Substitutions in an antibody Fv against an Anaerobiospirillum Panacea domain protein

A tryptophan on one of the target's strands is the most distinctive residue of this site, offering a broad aromatic surface with a glutamate right next door. The target is the antitoxin SocA-like Panacea domain-containing protein from Anaerobiospirillum, and the binder is an antibody Fv. All structures and effects on binding here are computed predictions, not measurements.

Target sequence: MREIFFSSSKVLTYIIKRCYLKGYHINQAKAQRLLYCSYGSIMALFDMRLTDERPITWEAGPIFPRALFDHMHHQLNFTDQQNPLEQRMYPPAIIYVINQTVDNFACMPASELNQFLTAPGTPWFIESSQGENLGVIMGDELIRQYFLQNVVNPNAYNGPSMEISISGVNGNSNTWA

Starting design: VH: EVKLVESEGGLVQPGSSMKFSCTASGFTFSKFYMAWVRQVPGKGLEWVANINHDGSITDYLDSLKSRFIISRDNAKNILYLQMSSLKSEDTATYYCARNVLPNLFQYWGQGTTLTVSS VL: DIVMTQSQKFMSTSVGDRVSVTCKASQNIYSFLAWYQQKPGQSPKALIYSASRRFSGVPDRFTGSGSGTDFTLTINNVQSEDLAYFCQQYLSSPATFGGGTKLEIK

Structure prediction before any mutation:
């Protein structure tokens, strides 16, 4: 059974579109932070990699290089009807978590969001050695643990089940008693 | 201290093959994109190939991609460049580089010279 | 491909001078521009990224400026070992370099 990985650029495109739809202010740096927050939340809740590239350490925080360059180079396709996040070929839980993540973090001032993601103890702070080491692939387990402890609570998760059947049933294999 | 050391260069005839290696130390090799960049006499610096941290993504200068293969061995901390069907225009000093972004090269090795002549 | 042009191949200067090395991109590269130094018998060393930011350990006598298509590396207090400077765009693949500017030190 394959893990579902989305193009980082297509996830970023979806995030930007939601910000526009919801009236959230967004720029290139904030879009990268929201993508990272979605990446970490999905990792923490479902133990899955959201995107086909991993975030790296950069000056002001984590970035997804291909998604950043596609954004800066005007290569994001906001009318792409083949974007998997706009189709019904993915677990509903993924889009639910992305939407919740964007809605929770997009209202924060960019400086406050940056401080949250780069403060001592964060994956960025550790992996970059306090900003001295750029271009480092950020470790998924470090991200997962940070988001479990500081961002999401799996026990309070009230969204759709991550389970997806090939037969098209969004099953609730709820193991809660 | 970041250190990148390329294998010995050489003089080869057109049509030959050659493989360069680059031994990395002083950093966690498996966490970085790596690259090869060559310095062609009279033409200057020319990017050859990039490889991501686990080798799953490679990129090449279009004119070289049918003849050159970039690879890495993360267990041994070695970057490789396999070159085949060598031509005189491949004569250059080849540098191993550690990327800070996929197209941005922060640390460079000492370089190794390939001469392709009949 | 994005063509990087350094129109001056050689520049005459003296130790202690202030010189400016220019670089022009064939299209807008925003600030995705790096500068490298190559001294005699040595490999390139990264100096500047994001057009104006120094890599760690680079002396402040090196300053970068510009955006879009026109970029400048300013070198204060030129030293006898300063030889060649290359610009490079990293906006898109293939990464491309300028032809270089060699300082001829009197």
């Amino acid at each position: 059974m394959r893990e579902i990985f989305f193009s980082s650029s297509k996830v970023l495109t979806y995030i930007i579109k939601r910000c526009y739809l919801k009236g959230y202010h967004i720029n290139q740096a904030k879009a990268q932070r929201l993508l990272y927050c979605s990446y970490g939340s999905i990792m923490a809740l479902f133990d899955m990699r959201l995107t086909d590239e991993r975030p790296i350490t950069w000056e002001a925080g984590p970035i997804f290089p291909r998604a950043l360059f596609d954004h800066m180079h005007h290569q994001l396709n906001f009318t792409d009807q083949q974007n998997p996040l706009e189709q019904r070929m993915y677990p509903p839980a993924i889009i639910y978590v992305i939407n919740q993540t964007v809605d929770n973090f997009a209202c924060m001032p960019a400086s406050e969001l940056n401080q949250f993601l780069t403060a001592p103890g964060t994956p960025w702070f550790i992996e970059s050695s306090q900003g001295e080491n750029l271009g480092v692939i950020m470790g998924d387990e470090l991200i997962r643990q940070y988001f479990l402890q500081n961002v999401v609570n799996p026990n309070a998760y009230n969204g759709p089940s991550m389970e997806i059947s090939i037969s098209g049933v969004n099953g609730n294999s709820n193991t809660w008693a | 201290e970041v250190k990148l050391v390329e294998s010995e260069g050489g003089l080869v005839q057109p049509g030959s093959s050659m493989k360069f290696s680059c031994t990395a130390s002083g950093f966690t090799f498996s966490k970085f994109y790596m690259a090869w960049v060559r310095q062609v006499p009279g033409k200057g610096l020319e990017w050859v190939a990039n490889i991501n941290h686990d080798g799953s993504i490679t990129d090449y200068l279009d004119s070289l991609k049918s003849r050159f293969i970039i690879s890495r061995d993360n267990a041994k901390n070695i970057l490789y460049l396999q070159m085949s069907s060598l031509k005189s225009e491949d004569t250059a000093t080849y540098y191993c580089a550690r990327n800070v972004l996929p197209n941005l090269f922060q640390y460079w090795g000492q370089g190794t010279t390939l001469t392709v002549s009949s | 491909d994005i063509v990087m042009t350094q129109s001056q191949k050689f520049m005459s200067t003296s130790v202690g001078d202030r010189v400016s090395v220019t670089c022009k991109a064939s299209q807008n590269i925003y600030s995705f521009l790096a500068w490298y130094q190559q001294k005699p018998g040595q490999s390139p060393k990264a100096l500047i990224y994001s057009a104006s930011r120094r890599f760690s350990g680079v002396p402040d006598r090196f300053t970068g400026s510009g955006s879009g298509t026109d970029f400048t590396l300013t070198i204060n207090n030129v030293q006898s070992e300063d030889l060649a400077y290359f610009c490079q765009q990293y906006l898109s693949s293939p990464a491309t370099f300028g032809g270089g500017t060699k300082l001829e030190i009197k």

Numbering is sequential along each chain. At the start, heavy V100, heavy L101 and light Y49 gather around target W58, while heavy K31 pairs with target E127 and light R53 with target E59. Each mutant is built from and compared with the working design, meaning the best one so far.

Introduced into the starting design, V to H at heavy position 100 produces a predicted loss in binding. This CDR-H3 valine rests against target W58 and L134, and with histidine the Fv cannot be placed reliably. A larger, more polar ring probably suits that hydrophobic patch poorly, and valine stays.

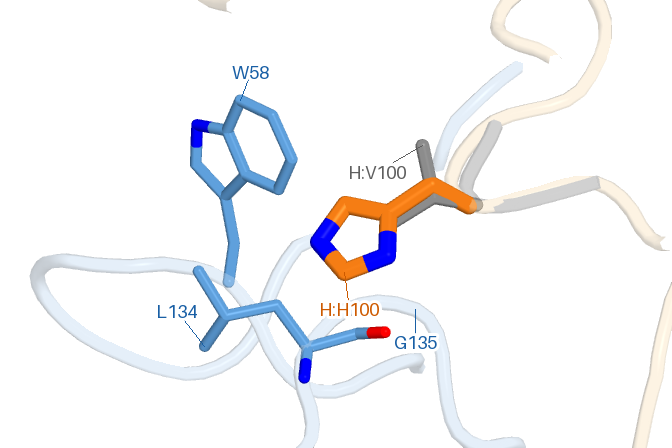
V to H at heavy position 100, with the old side chain gray, the new one orange, and target W58, L134 and G135 blue. Only one of the repeated predictions is pictured each time, with dashes for its possible hydrogen bonds; the text counts only contacts that most of the models share.

Once V to T at heavy position 100 and L to I at heavy position 104 are made, the Fv is expected to bind more loosely. Heavy L104 only grazes target W58, and the mutant has no dependable pose. Threonine, like histidine, brings polarity to the valine's position, which may be the trouble, though isoleucine could also contribute. Neither is kept.

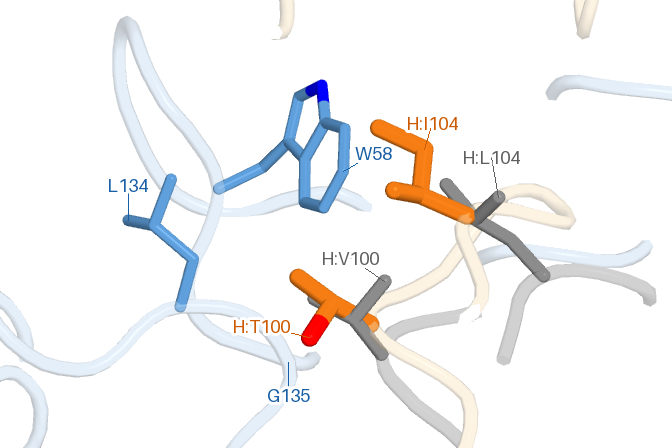
V to T at heavy position 100 and L to I at heavy position 104, near target W58, L134 and G135.

With F to S at heavy position 32 and L to R at heavy position 104, predicted affinity falls, and both are dropped. Serine removes the CDR-H1 ring lying over target G135 and V136, while arginine would put a charge near target W58. Either could hurt, and the mutant's placement is too uncertain to say more.

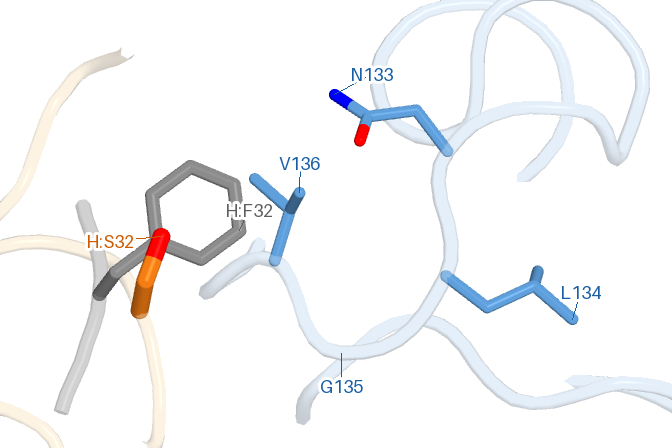
F to S at heavy position 32, beside target L134, G135 and V136.

The calculations indicate that H to D at heavy position 53 strongly favors complex formation. In CDR-H2, histidine hydrogen bonds to target R54 and leans on both it and I137. Aspartate keeps the I137 contact and forms a salt bridge with R54. Nearby, heavy D54 gains salt bridges to target R49 and R54, and heavy I57 meets target E53. A short acid apparently settles the whole loop against these arginines, and this mutant becomes the working design.

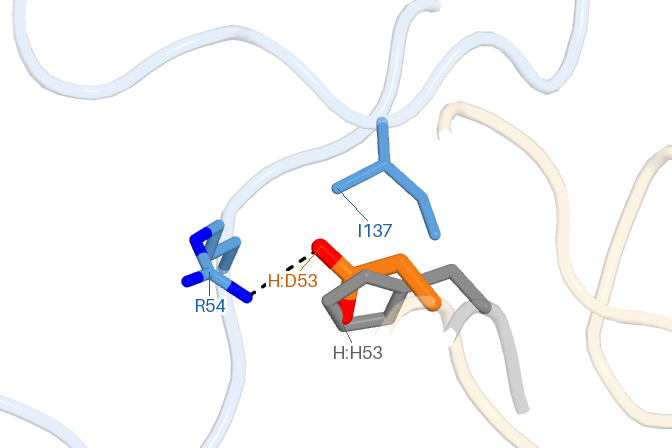
H to D at heavy position 53, with target R54 and I137.

Introduced into the working design, L to F at heavy position 101 and P to I at heavy position 102 produce a large predicted loss in binding. The leucine contacts target W58 and the proline target P65, but no trustworthy pose emerges for their replacements. Extra bulk or the loss of proline's backbone constraint may distort CDR-H3, so the originals remain.

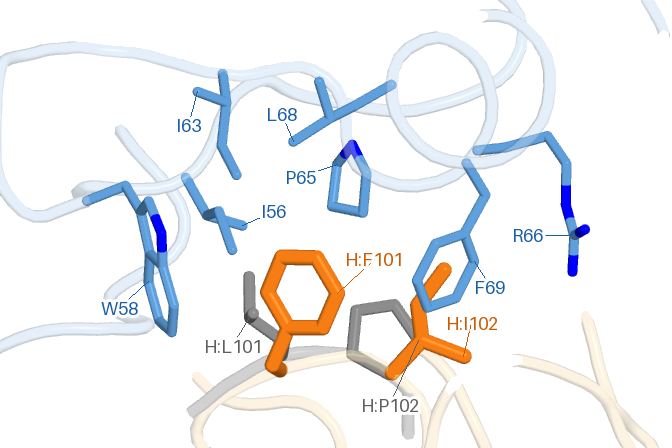
L to F at heavy position 101 and P to I at heavy position 102, among target W58, I63, P65 and F69.

Once it carries F to Y at heavy position 32 and D to S at heavy position 53, the Fv is predicted to bind much more loosely. Its position becomes uncertain, but serine cannot make the salt bridge to target R54, and tyrosine's hydroxyl might crowd target G135 and V136. The pair is discarded.

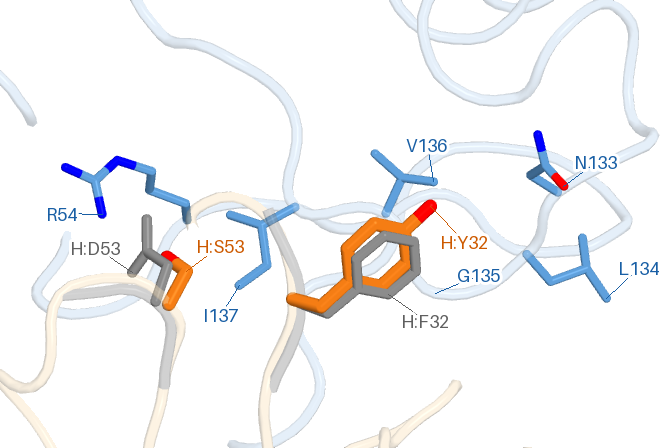
F to Y at heavy position 32 and D to S at heavy position 53, laid onto the earlier pose by target R54, G135, V136 and I137.

With Y to R at light position 90, modelled affinity falls sharply, so tyrosine stays. This CDR-L3 residue only brushes target F69, and the mutant cannot be placed with confidence. The contacts do not explain so large a loss, though a charge here might disturb the loop's own packing.

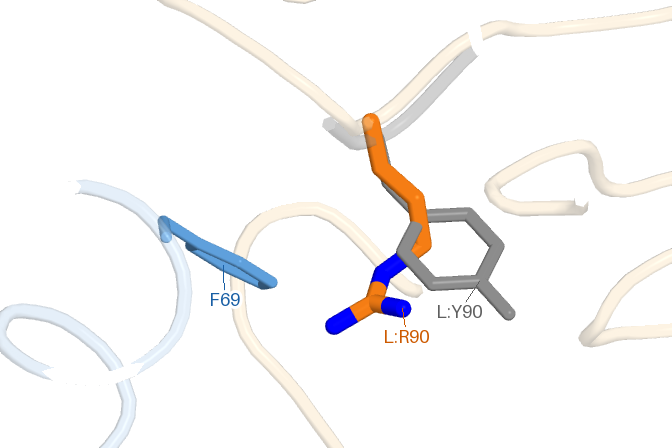
Y to R at light position 90, overlaid on the earlier pose next to target F69.

By calculation, K to L at heavy position 31 with F to I at heavy position 32 strongly disfavors complex formation. Lysine bridges to target E127, lies against V136 and shares a backbone hydrogen bond with I137. Leucine cannot supply that charge, and isoleucine lacks phenylalanine's flat face. Either might account for the mutant's ill-defined pose, and neither goes forward.

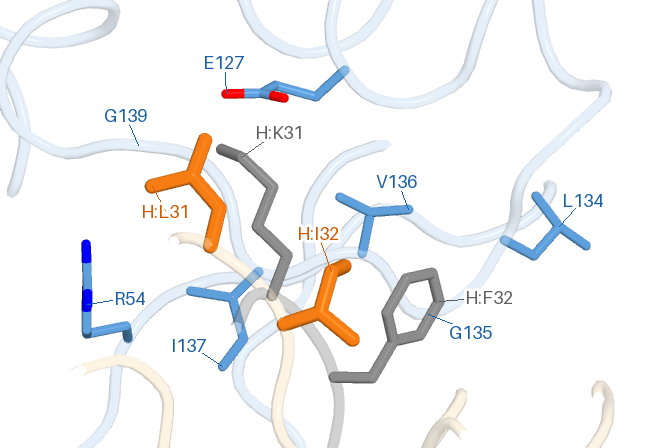
K to L at heavy position 31 and F to I at heavy position 32, near target E127, G135, V136 and I137.

Introduced together, S to D at heavy position 56 and Y to M at light position 90 produce essentially no net change in predicted binding. Where serine skims target R49 and D52, aspartate forms a salt bridge with R49. Methionine meets target F69 as lightly as tyrosine does. However, heavy I57, light Y49 and light S92 lose their contacts with target E53, L134 and H73, respectively. Gains and losses may cancel, and the working design is unchanged.

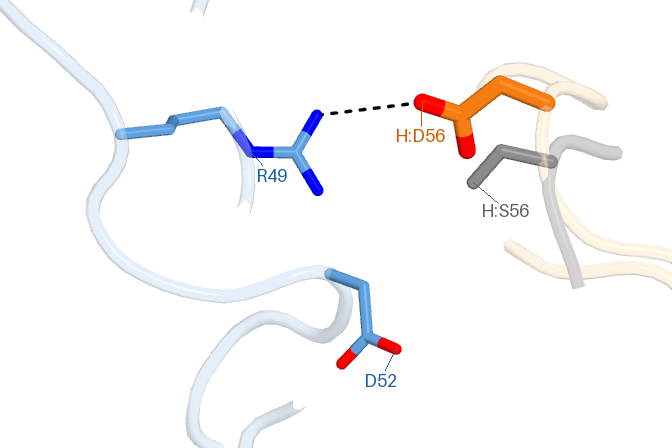
S to D at heavy position 56, beside target R49 and D52.

Once F to L at heavy position 32 and L to S at heavy position 101 are made, the Fv is expected to bind far more loosely. No reliable pose is found. The pair removes the ring over target G135 and V136 and a hydrophobic partner for W58, so lost packing is a plausible cause. Both are set aside.

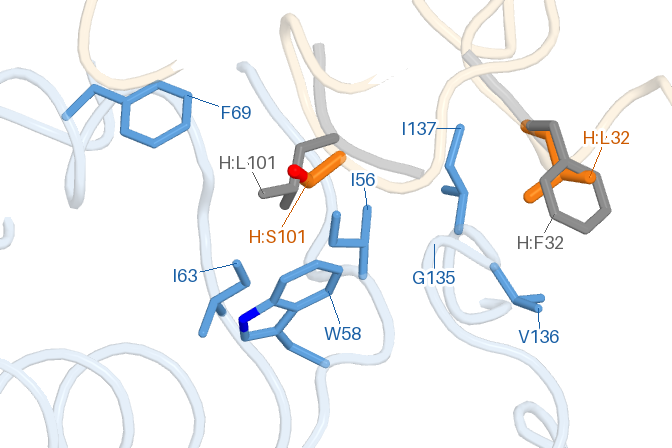
F to L at heavy position 32 and L to S at heavy position 101, laid onto the earlier pose near target W58, F69, G135 and V136.

With F to M at light position 32 and S to Y at light position 93, predicted affinity rises. In CDR-L1, methionine retains phenylalanine's contacts with target F69 and M72, and its flexibility may suit that helix. Serine has no consistent partner, whereas tyrosine just reaches target R66, which also gains a salt bridge from heavy D59. The credit cannot be divided, and both substitutions enter the working design.

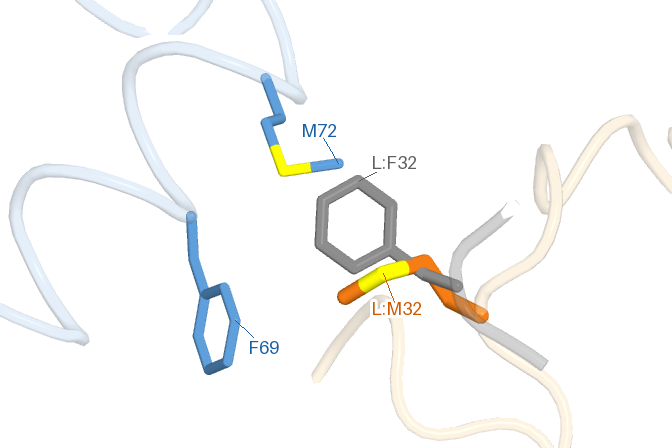
F to M at light position 32, with target F69 and M72.

The calculations indicate that F to Y at heavy position 32 with D to E at heavy position 53 disfavors complex formation. The Fv shifts: position 32 leaves target G135 and V136 for A177, while position 53 trades target R54 and I137 for glancing contact with Y96 and Q100. At target E59, light Y49 loses its hydrogen bond and light R53 its packing. The charge is conserved, so glutamate's length or tyrosine's hydroxyl may be responsible. Neither is kept.

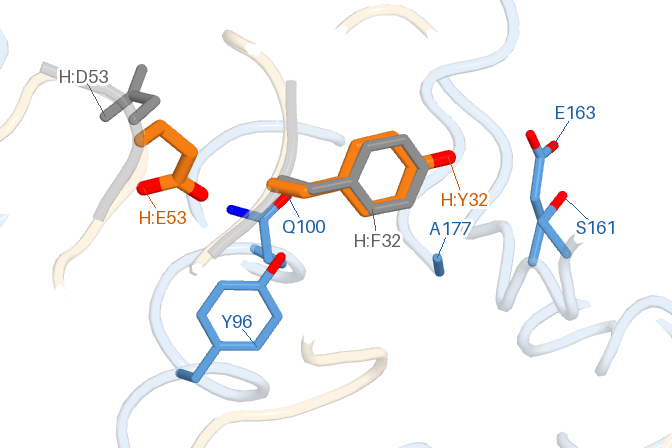
F to Y at heavy position 32 and D to E at heavy position 53, with the old binder laid onto the new pose by target Y96, Q100 and A177.

Introduced into the working design, L to Y at light position 91 and P to S at light position 94 produce a predicted gain in binding. Tyrosine preserves leucine's packing and backbone hydrogen bond with target H73 and extends to M72. Elsewhere, heavy Y33 settles against target I56, and light Y93 against R66. Neither residue at position 94 touches the target consistently, but removing proline could relax CDR-L3, so either change may help. Both are carried forward.

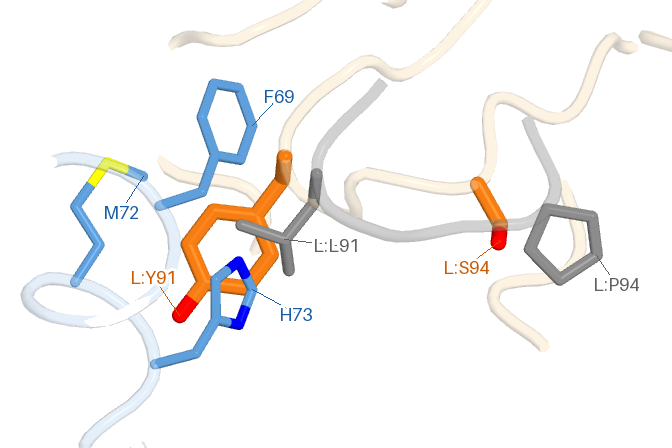
L to Y at light position 91 and P to S at light position 94, with target F69, M72 and H73.

Once it carries L to Q at heavy position 104, the Fv is predicted to bind much more loosely. Glutamine actually contacts target W58 more than leucine does, but packing is lost between heavy Y33 and target I56, and between light R53 and target E59. Leucine may support CDR-H3 from within in a way a polar amide cannot, and it stays.

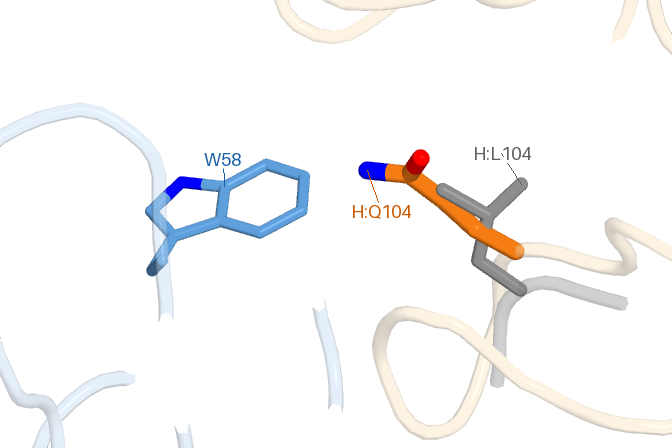
L to Q at heavy position 104, next to target W58.

With K to Y at heavy position 31 and I to Y at heavy position 57, computed affinity falls steeply. Heavy Y31 keeps the contacts with target V136 and I137 but forfeits the E127 salt bridge. Position 57 moves from target E53 to R66, which loses heavy D59's salt bridge and light Y93's packing, and heavy Y33 parts from target I56. The broken charge pairs are a likely cause, and the mutant is dropped.

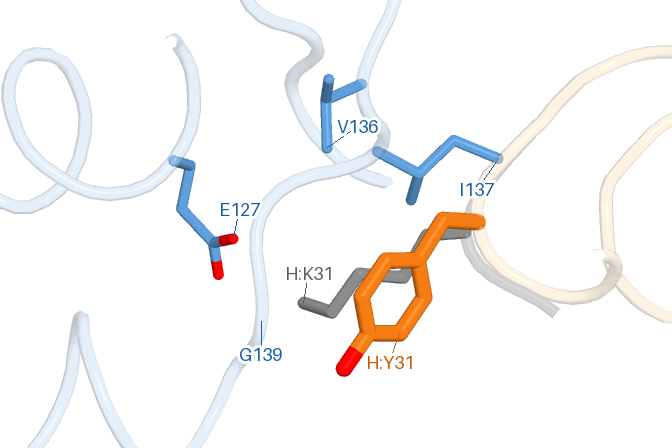
K to Y at heavy position 31, with target E127, V136, I137 and G139.

By calculation, L to V at heavy position 101 with Y to R at light position 90 strongly disfavors complex formation. Valine still meets target W58, but arginine gives up tyrosine's faint contact with F69. Heavy Y33 also loses target I56, and light Y49 loses L134. Arginine fares poorly alone too, making it the likelier cause, though the shorter valine may contribute. Neither is adopted.

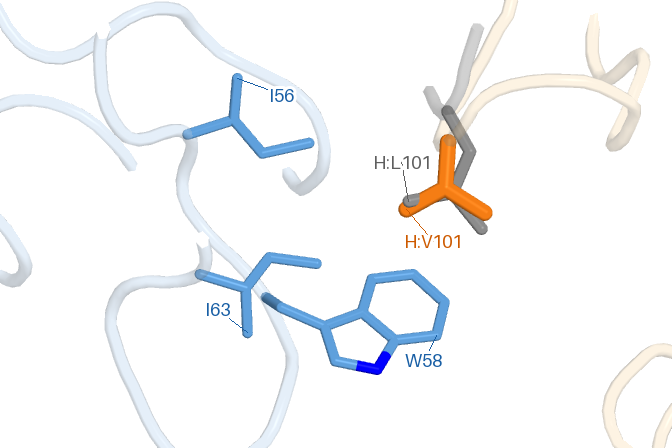
L to V at heavy position 101, near target I56, W58 and I63.

The best design overall combines heavy D53 with light M32, Y91, Y93 and S94. It has a confidently modelled interface and is predicted to bind far better than the start.

Final design: VH: EVKLVESEGGLVQPGSSMKFSCTASGFTFSKFYMAWVRQVPGKGLEWVANINDDGSITDYLDSLKSRFIISRDNAKNILYLQMSSLKSEDTATYYCARNVLPNLFQYWGQGTTLTVSS VL: DIVMTQSQKFMSTSVGDRVSVTCKASQNIYSMLAWYQQKPGQSPKALIYSASRRFSGVPDRFTGSGSGTDFTLTINNVQSEDLAYFCQQYYSYSATFGGGTKLEIK

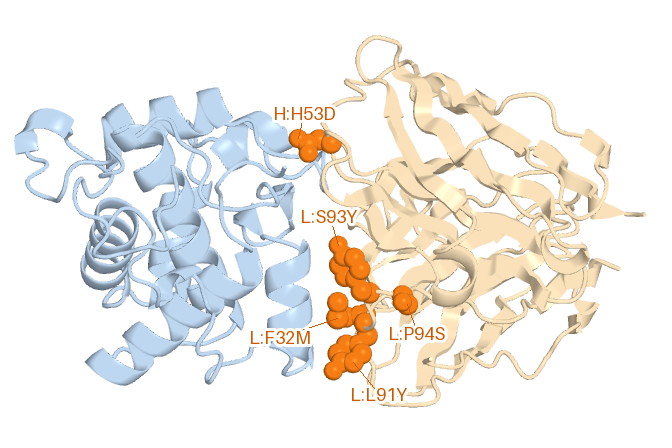
The whole final complex, with the target pale blue, the binder pale orange and side chains that differ from the start as orange spheres.

The predictions favor a hydrophobic center, with heavy V100, L101 and P102 against target W58, L134 and P65, and heavy F32 over target G135 and V136. Around it they favor complementary charges: a short acid at heavy 53 beside heavy D54 for target R54, heavy K31 for target E127, heavy D59 for target R66 and light R53 for target E59. Along the target helix from R66 to H73, they favor methionine at light 32 and tyrosines at light 91 and 93, although each is tested only in a pair. They argue against polar residues at heavy 100 or 104 and arginine at light 90. Replacing heavy K31, F32, D53, L101 or P102 also looks risky, since every paired mutant that does so loses predicted binding.